Student: The target is a putative house-cleaning NTP pyrophosphatase (Maf/HAM1 superfamily) from Glaciimonas: MNDTQNLPPLPDRLSVDPRSPYHNAAIFEHHVGIKLNDKERFDVEEYCISEGWIKVAAGKALDRNGNPLMTKVKGTVEAFYR

The starting antibody Fv, numbered sequentially along each chain, is: VH: EVQLVQSGAEVKKPGASVKVSCKASGYQFTVGTIYWVRQAPGQGLEWIGEIITYDGETNFNEKFKSRATLTVDTSTSTAYLELSSLRSEDTAVYYCARGMFFFYWGQGTLVTVSS VL: DIQMTQSPSSLSASVGDRVTITCKASQNVNFRLAWFQQKPGKAPKGLIYSVSALLSGVPSRFSGSGSGTDFTLTISSLQPEDFATYYCQQQRFNIVTFGQGTKVEIK

Modelled complex:
Amino acid sequence: MNDTQNLPPLPDRLSVDPRSPYHNAAIFEHHVGIKLNDKERFDVEEYCISEGWIKVAAGKALDRNGNPLMTKVKGTVEAFYR
Amino acid sequence: EVQLVQSGAEVKKPGASVKVSCKASGYQFTVGTIYWVRQAPGQGLEWIGEIITYDGETNFNEKFKSRATLTVDTSTSTAYLELSSLRSEDTAVYYCARGMFFFYWGQGTLVTVSS
Amino acid sequence: DIQMTQSPSSLSASVGDRVTITCKASQNVNFRLAWFQQKPGKAPKGLIYSVSALLSGVPSRFSGSGSGTDFTLTISSLQPEDFATYYCQQQRFNIVTFGQGTKVEIK
Repeated sequence: MNDTQNLPPLPDRLSVDPRSPYHNAAIFEHHVGIKLNDKERFDVEEYCISEGWIKVAAGKALDRNGNPLMTKVKGTVEAFYR
Repeated sequence: EVQLVQSGAEVKKPGASVKVSCKASGYQFTVGTIYWVRQAPGQGLEWIGEIITYDGETNFNEKFKSRATLTVDTSTSTAYLELSSLRSEDTAVYYCARGMFFFYWGQGTLVTVSS
Repeated sequence: DIQMTQSPSSLSASVGDRVTITCKASQNVNFRLAWFQQKPGKAPKGLIYSVSALLSGVPSRFSGSGSGTDFTLTISSLQPEDFATYYCQQQRFNIVTFGQGTKVEIK
């Protein structure tokens, strides 16, 4: 039995964007790792396990609100505390 | 409550090595990445590297890659930075930090390298 | 390499002033931008993460804004306890870079 019982459960969907309803500050007190198709990624801005995608920045492009433009990359997603 | 408690100040001669410890306290087994940062007197913050506690994988600032060694003892929730071939330019306060955005910082460890 | 350049390097201001510090990244850092406060002899303390999210216990006079490469930390009404050095930090692609710091001196 480990002593990490205070780690929040990692959700199905999580975003680093503070404006997102999927942002969760308590989780970001820790370091979240993401794998796509069993390969760890370090460029993930949002993930969804059940829908099977990650969001990554699409180069230097911005959306209409001035935020980085994101694109979805489909695959099998796994999230874990690093 | 999570705290990072570092080992005490060190005085070293050029060419020696130093090993700084960083213990996570609060009686919880800590899983996550430990970051290391240093600050020379009157200077800014410089990232040294990081270690992933569950498998020991490391990622370094290229500047330190040849001289720095990061290790973790998960049974004691303690991370270690060892810096070898010390020079006077390595005189600095060394910090550990944790959390994706460095939410938690240790108190710092002064390492002085002098002849 | 992503380089972070802060402006100004130092400033003096009076209690009650609005203080603005800027941070420019050499390339897009997305939302992976944080701000830290450091008082003399102390470890840095986080203020803002993900560009604009305030850490718990940080006074609401602190705010962050910006996107992509250009970011701003604002102190809306400077207090005596805000005398410190401020650093921006980016961590895109699992590489961490700090700005060179901005020293805020209280008149």

Tutor: Every structure and binding outcome here is a computed prediction, not a measurement.

Student: Would heavy G99E change how the starting antibody binds?

Tutor: Yes, predicted binding is far weaker. Gly99 in CDR-H3 only grazes target Glu29 and His30, and the mutant cannot be placed reliably. Glutamate may crowd this spot or repel Glu29.

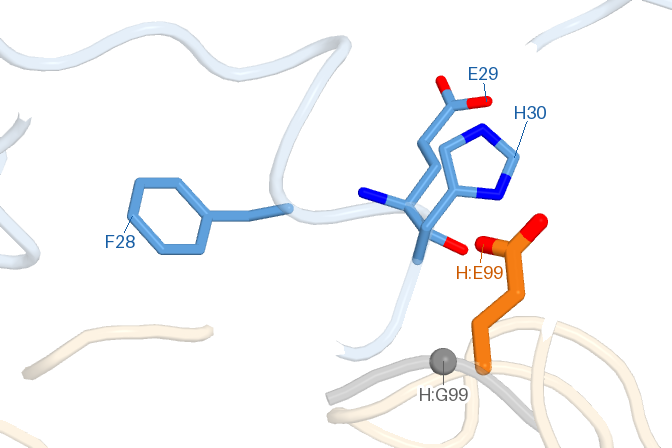
Heavy G99E near target Phe28, Glu29 and His30, with the old side chain gray, the new orange and the target blue. Only one of the repeated predictions is pictured each time, with dashes for its possible hydrogen bonds; the text goes by what most predictions agree on, which may be fewer bonds.

Student: How would you classify the effect of light Y49D?

Tutor: Predicted binding decreases. This framework tyrosine hydrogen-bonds to target His23 and rests against His23, Ala25 and Phe28. Aspartate yields no dependable model, and is probably too short and charged to cover that patch.

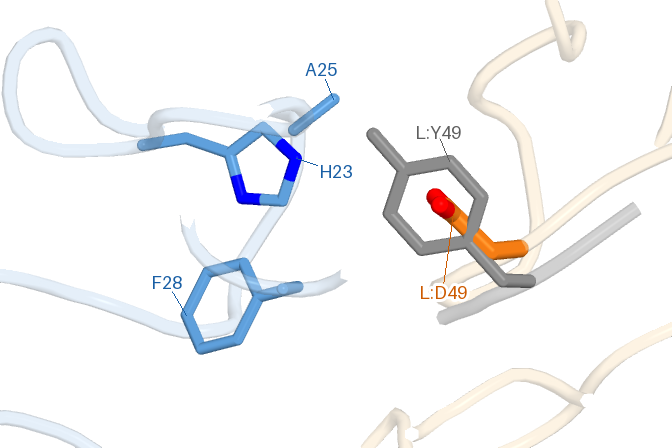
Light Y49D with target His23, Ala25 and Phe28.

Student: Should light F31Q bind worse than the parent sequence?

Tutor: Yes, far worse in the prediction. Phe31 in CDR-L1 lies against target Val16, Asp17, Pro68 and Met70. With glutamine the binding mode is uncertain, suggesting that this largely nonpolar patch needs a hydrophobic partner.

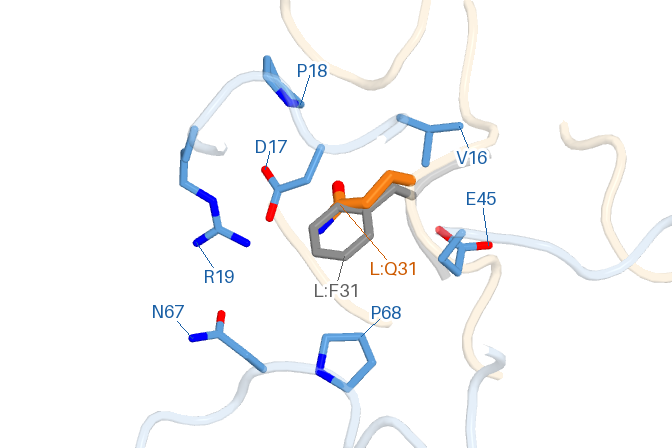
Light F31Q with target Val16, Asp17, Pro18 and Pro68.

Student: Does heavy Y54R with light N94I reduce affinity?

Tutor: No, it raises predicted affinity, and this design becomes the parent sequence. In CDR-H2, Tyr54 has no consistent contact, whereas arginine hydrogen-bonds to the backbone of target Tyr81. In CDR-L3, isoleucine meets target Phe42 as asparagine does, perhaps suiting the ring better. Neither mutation can be credited alone.

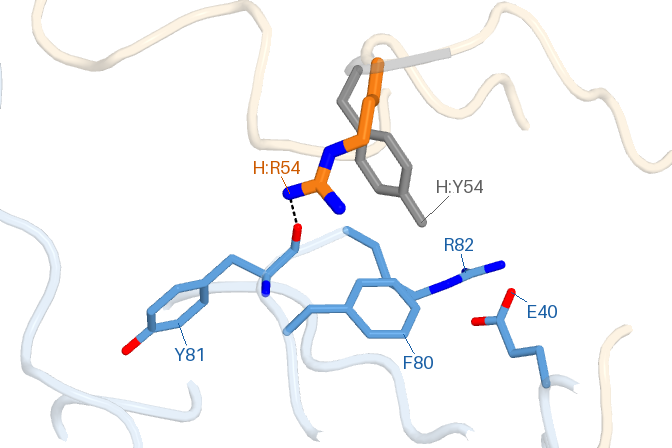
Heavy Y54R near target Phe80, Tyr81 and Arg82.

Student: Would light F31Y bind any differently?

Tutor: No, the prediction is essentially the same, so Phe31 stays. Tyrosine retains target Val16 and Asp17, trades packing against Pro18 and Arg19 for Met70, and hydrogen-bonds to Asp17 and Arg19. Those exposed bonds may merely replace bonds to water.

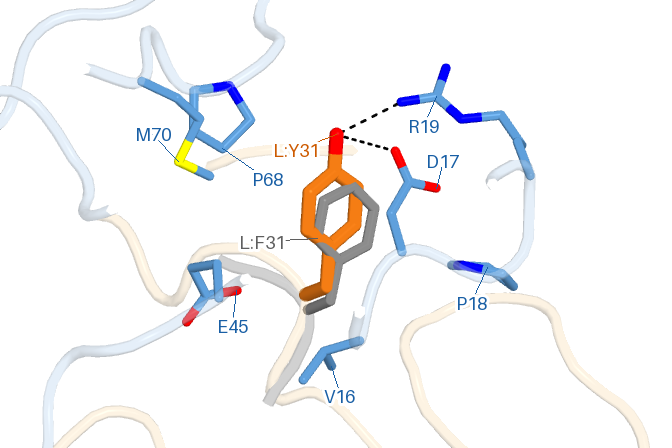
Light F31Y with target Val16, Asp17, Arg19 and Met70.

Student: How do you classify light F31E with light R32K?

Tutor: As a large predicted decrease, with no trustworthy arrangement. In the parent sequence, Arg32 forms a salt bridge with target Glu45 and hydrogen-bonds to the Val44 backbone. Lysine may not manage both, while glutamate replaces a hydrophobic ring with a negative charge near target Asp17. Either could be responsible.

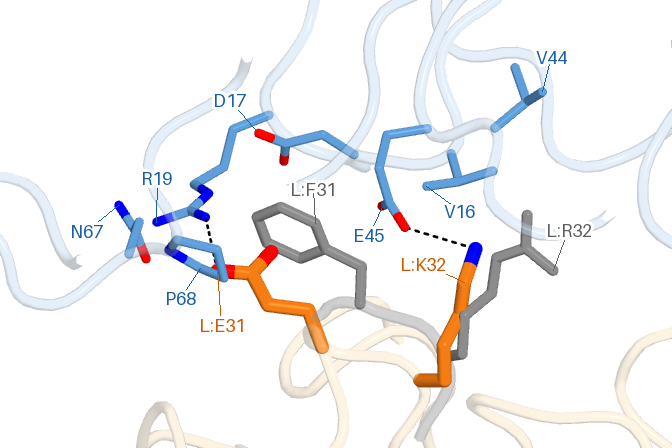
Light F31E and R32K with target Val16, Asp17, Val44 and Glu45.

Student: Is heavy F103Y with light Y49R worth keeping?

Tutor: No, it is expected to bind worse. Light Arg49 preserves tyrosine's contacts with target His23, Ala25 and Phe28. In CDR-H3, Tyr103 keeps phenylalanine's contact with target Glu29 but loses Phe28. Heavy Thr33 also shifts from target His31 to the Arg82 backbone. These losses may matter, but the mutations' effects cannot be separated.

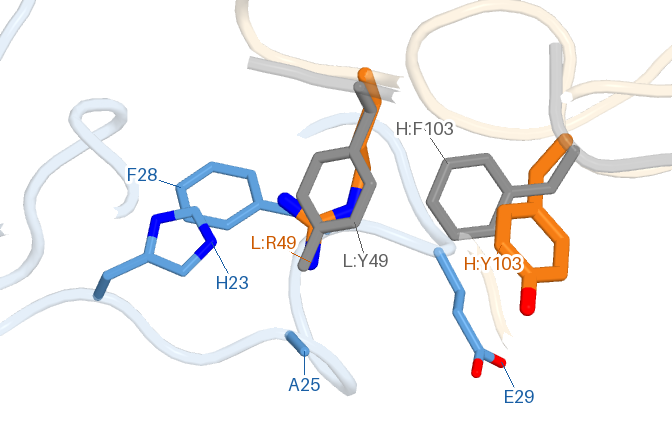
Light Y49R and heavy F103Y with target His23, Ala25, Phe28 and Glu29.

Student: Does heavy F103N with light R32N lower affinity?

Tutor: Yes, predicted affinity drops sharply, and no convincing complex emerges. The short, neutral asparagines probably sacrifice both heavy Phe103's packing against target Phe28 and Glu29 and light Arg32's salt bridge to target Glu45.

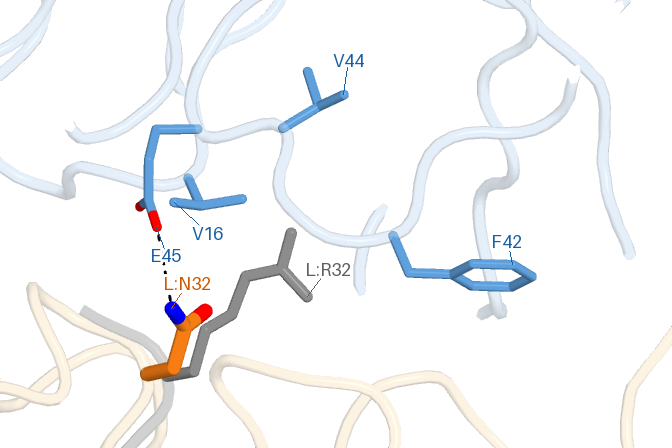
Light R32N with target Val16, Phe42, Val44 and Glu45.

Student: Would heavy G26L with light N30D alter binding?

Tutor: Yes, it is predicted to be much weaker, with no settled placement. Gly26 in CDR-H1 makes a backbone hydrogen bond with target Gln5, which leucine might disturb by reshaping the loop. Light Asn30 hydrogen-bonds to target Glu45, which aspartate would likely repel.

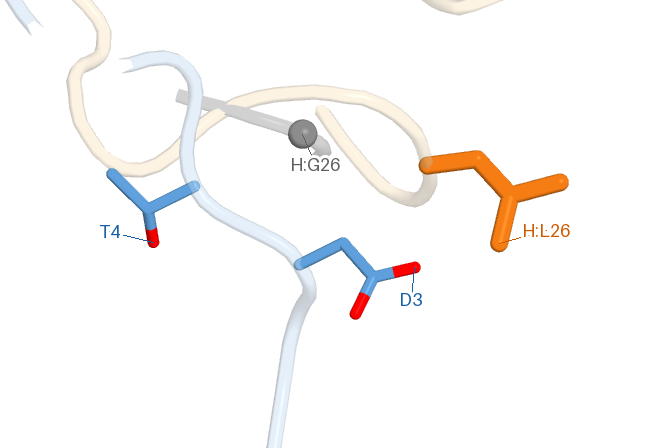
Heavy G26L, overlaid on the parent sequence's pose, near target Asp3 and Thr4.

Student: Where does heavy F103H fall?

Tutor: Predicted binding increases, making this the parent sequence. Histidine keeps the contact with target Glu29 and exchanges packing against Phe28 for a hydrogen bond to its backbone. A compact ring with a polar nitrogen seems to suit this spot.

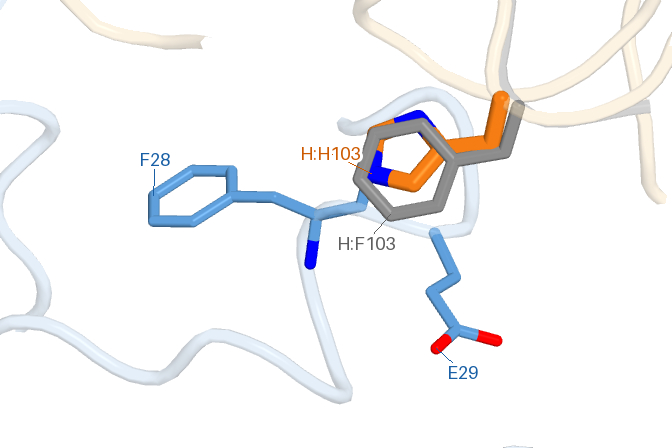
Heavy F103H with target Phe28 and Glu29.

Student: Should we expect heavy G32S to bind worse?

Tutor: No, about the same in the model, so it is not adopted. Glycine and serine at this CDR-H1 position both just brush target Arg82. The bond between heavy Gly26 and target Gln5 disappears at no evident cost.

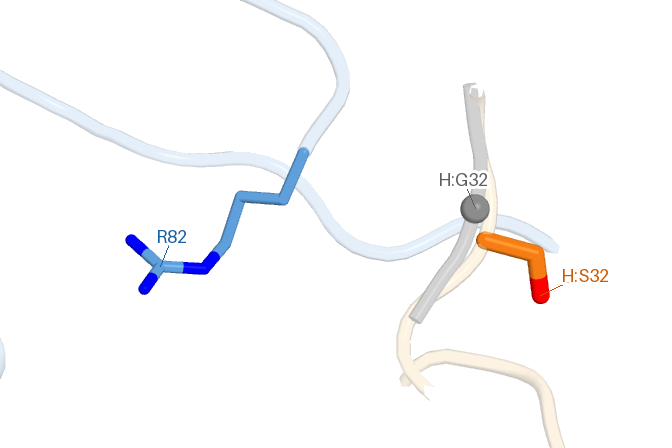
Heavy G32S beside target Arg82.

Student: Does heavy V31W with heavy Y104N reduce affinity?

Tutor: Yes, the prediction says it does. Val31 in CDR-H1 touches target Leu7 and Tyr81, but tryptophan retains only Leu7. Tyr104 in CDR-H3 leans on and hydrogen-bonds to target Glu29, while asparagine makes no lasting contact. Heavy Met100's backbone bond to target Phe28 also goes, and new light-chain contacts apparently fail to compensate.

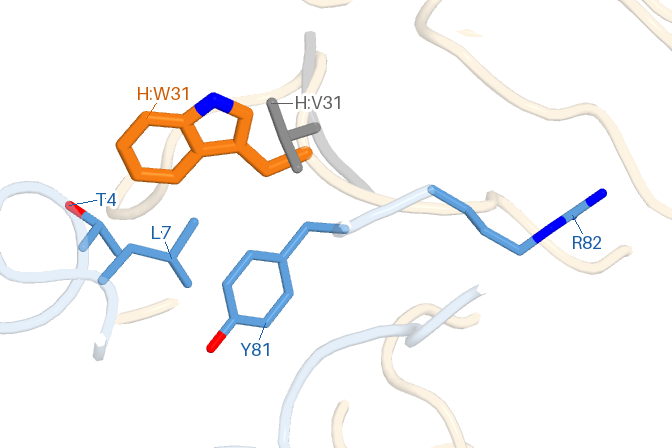
Heavy V31W with target Thr4, Leu7, Tyr81 and Arg82.

Student: Would light F31L make any difference?

Tutor: Yes, modelled binding is stronger, and it becomes the parent sequence. Leucine keeps target Val16 and Asp17, gives up Met70, and bonds through its backbone to Glu45, while light Asn30 loses its own bond to Glu45. Being smaller but still hydrophobic, leucine may let the loop settle better.

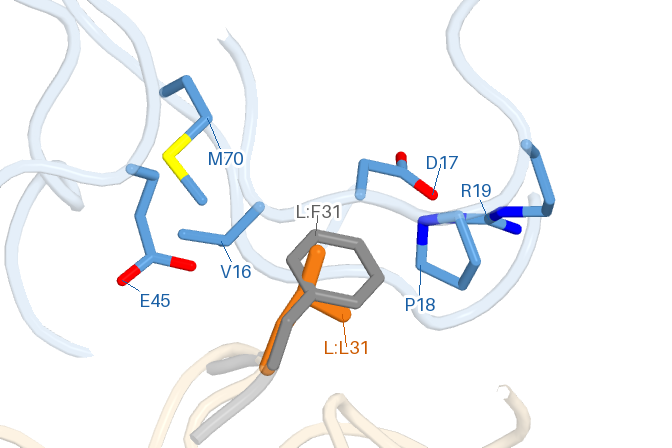
Light F31L with target Val16, Asp17, Glu45 and Met70.

Student: How would you classify heavy G32S with light S52N?

Tutor: As a large decrease in predicted binding. Before and after, heavy position 32 only skims target Arg82, and light position 52 in CDR-L2 only skims target Pro18. Elsewhere, contacts with target Tyr81 and Glu29 vanish while others form, leaving the size of the drop unexplained. G32S alone is neutral in an earlier parent sequence, so suspicion falls on S52N or the combination.

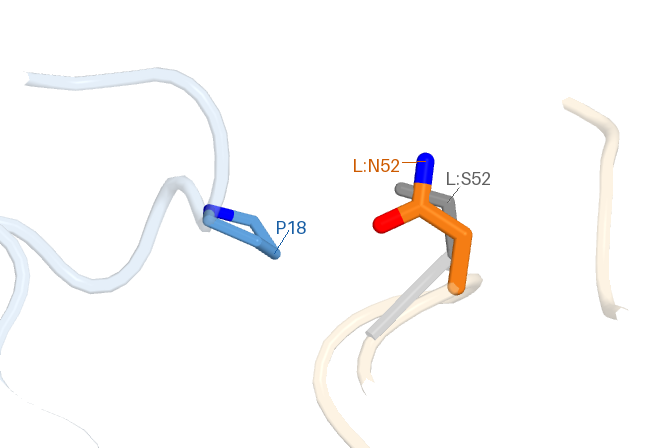
Light S52N beside target Pro18.

Student: Should heavy Y35R with heavy M100Q fare worse than the parent sequence?

Tutor: No, it is predicted to bind better, and both mutations carry forward. Arg35 in CDR-H1 gives up tyrosine's hydrogen bond to target His31. In CDR-H3, Gln100 loses methionine's packing against His31, but keeps the packing and backbone bond with target Phe28 and adds bonds to the His30 and Val32 backbones. That network plausibly helps, though neither mutation is tested alone.

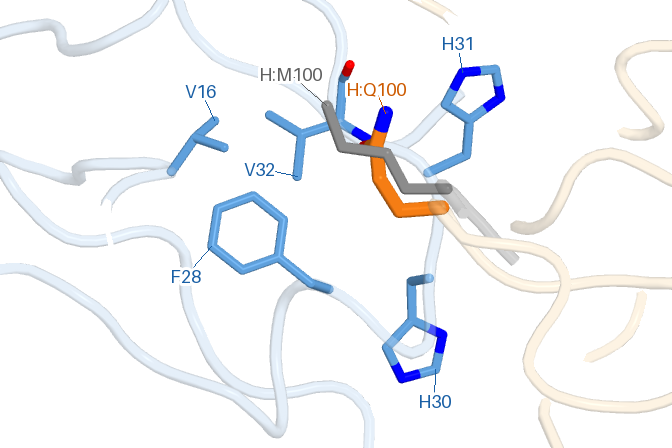
Heavy M100Q with target Phe28, His30, His31 and Val32.

Student: Does light N30G reduce affinity?

Tutor: No, predicted affinity holds steady, and Asn30 stays. Asparagine sits against target Glu45 and Met70, whereas glycine makes only glancing contacts. Light Asn28 picks up target Gly59, perhaps offsetting the loss.

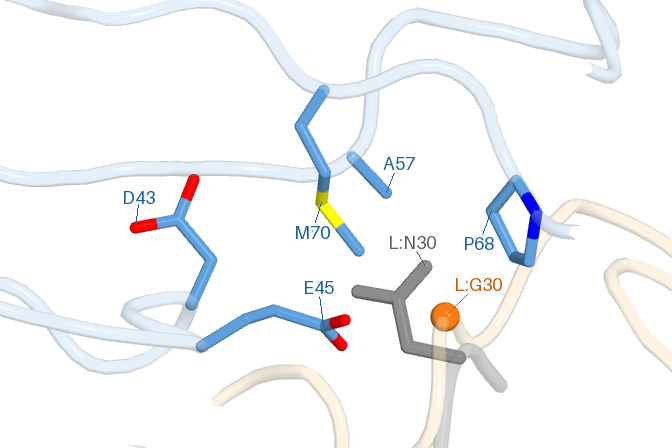
Light N30G near target Glu45, Ala57, Pro68 and Met70.

Student: Which design is best overall?

Tutor: The one with heavy Y35R, Y54R, M100Q and F103H, and light F31L and N94I. It is predicted to bind far better than the start, with moderate confidence in its interface.

Its sequence is: VH: EVQLVQSGAEVKKPGASVKVSCKASGYQFTVGTIRWVRQAPGQGLEWIGEIITRDGETNFNEKFKSRATLTVDTSTSTAYLELSSLRSEDTAVYYCARGQFFHYWGQGTLVTVSS VL: DIQMTQSPSSLSASVGDRVTITCKASQNVNLRLAWFQQKPGKAPKGLIYSVSALLSGVPSRFSGSGSGTDFTLTISSLQPEDFATYYCQQQRFIIVTFGQGTKVEIK

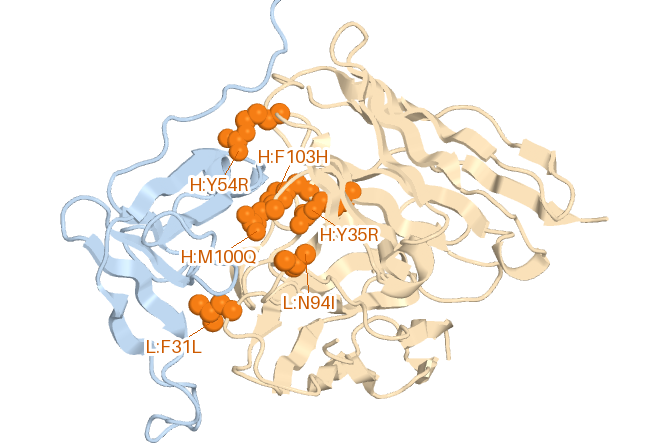
The final complex, with the target pale blue, the binder pale orange and side chains that differ from the start as orange spheres.

Student: What does this target want from a binder?

Tutor: The predictions favor hydrogen bonds from CDR-H3 to the target's backbone between Phe28 and Val32. Histidine suits heavy 103, and the best design pairs it with Gln100 and with Tyr104 against target Glu29. It also has heavy Val31 and Arg54 meeting target Tyr81.

On the light chain, they favor a hydrophobic residue at 31 against target Val16, with leucine best among those tried. They also support keeping Arg32 for target Glu45 and Tyr49 for target His23 and Ala25, while Ile94 covers target Phe42. The side chain at light 30 appears dispensable.

Avoid glutamate at heavy 99, aspartate at light 49 and glutamine at light 31. Acidic residues near target Asp17 or Glu45, replacements for light Arg32, and asparagine at light 52 also look risky, though that evidence comes from paired mutations.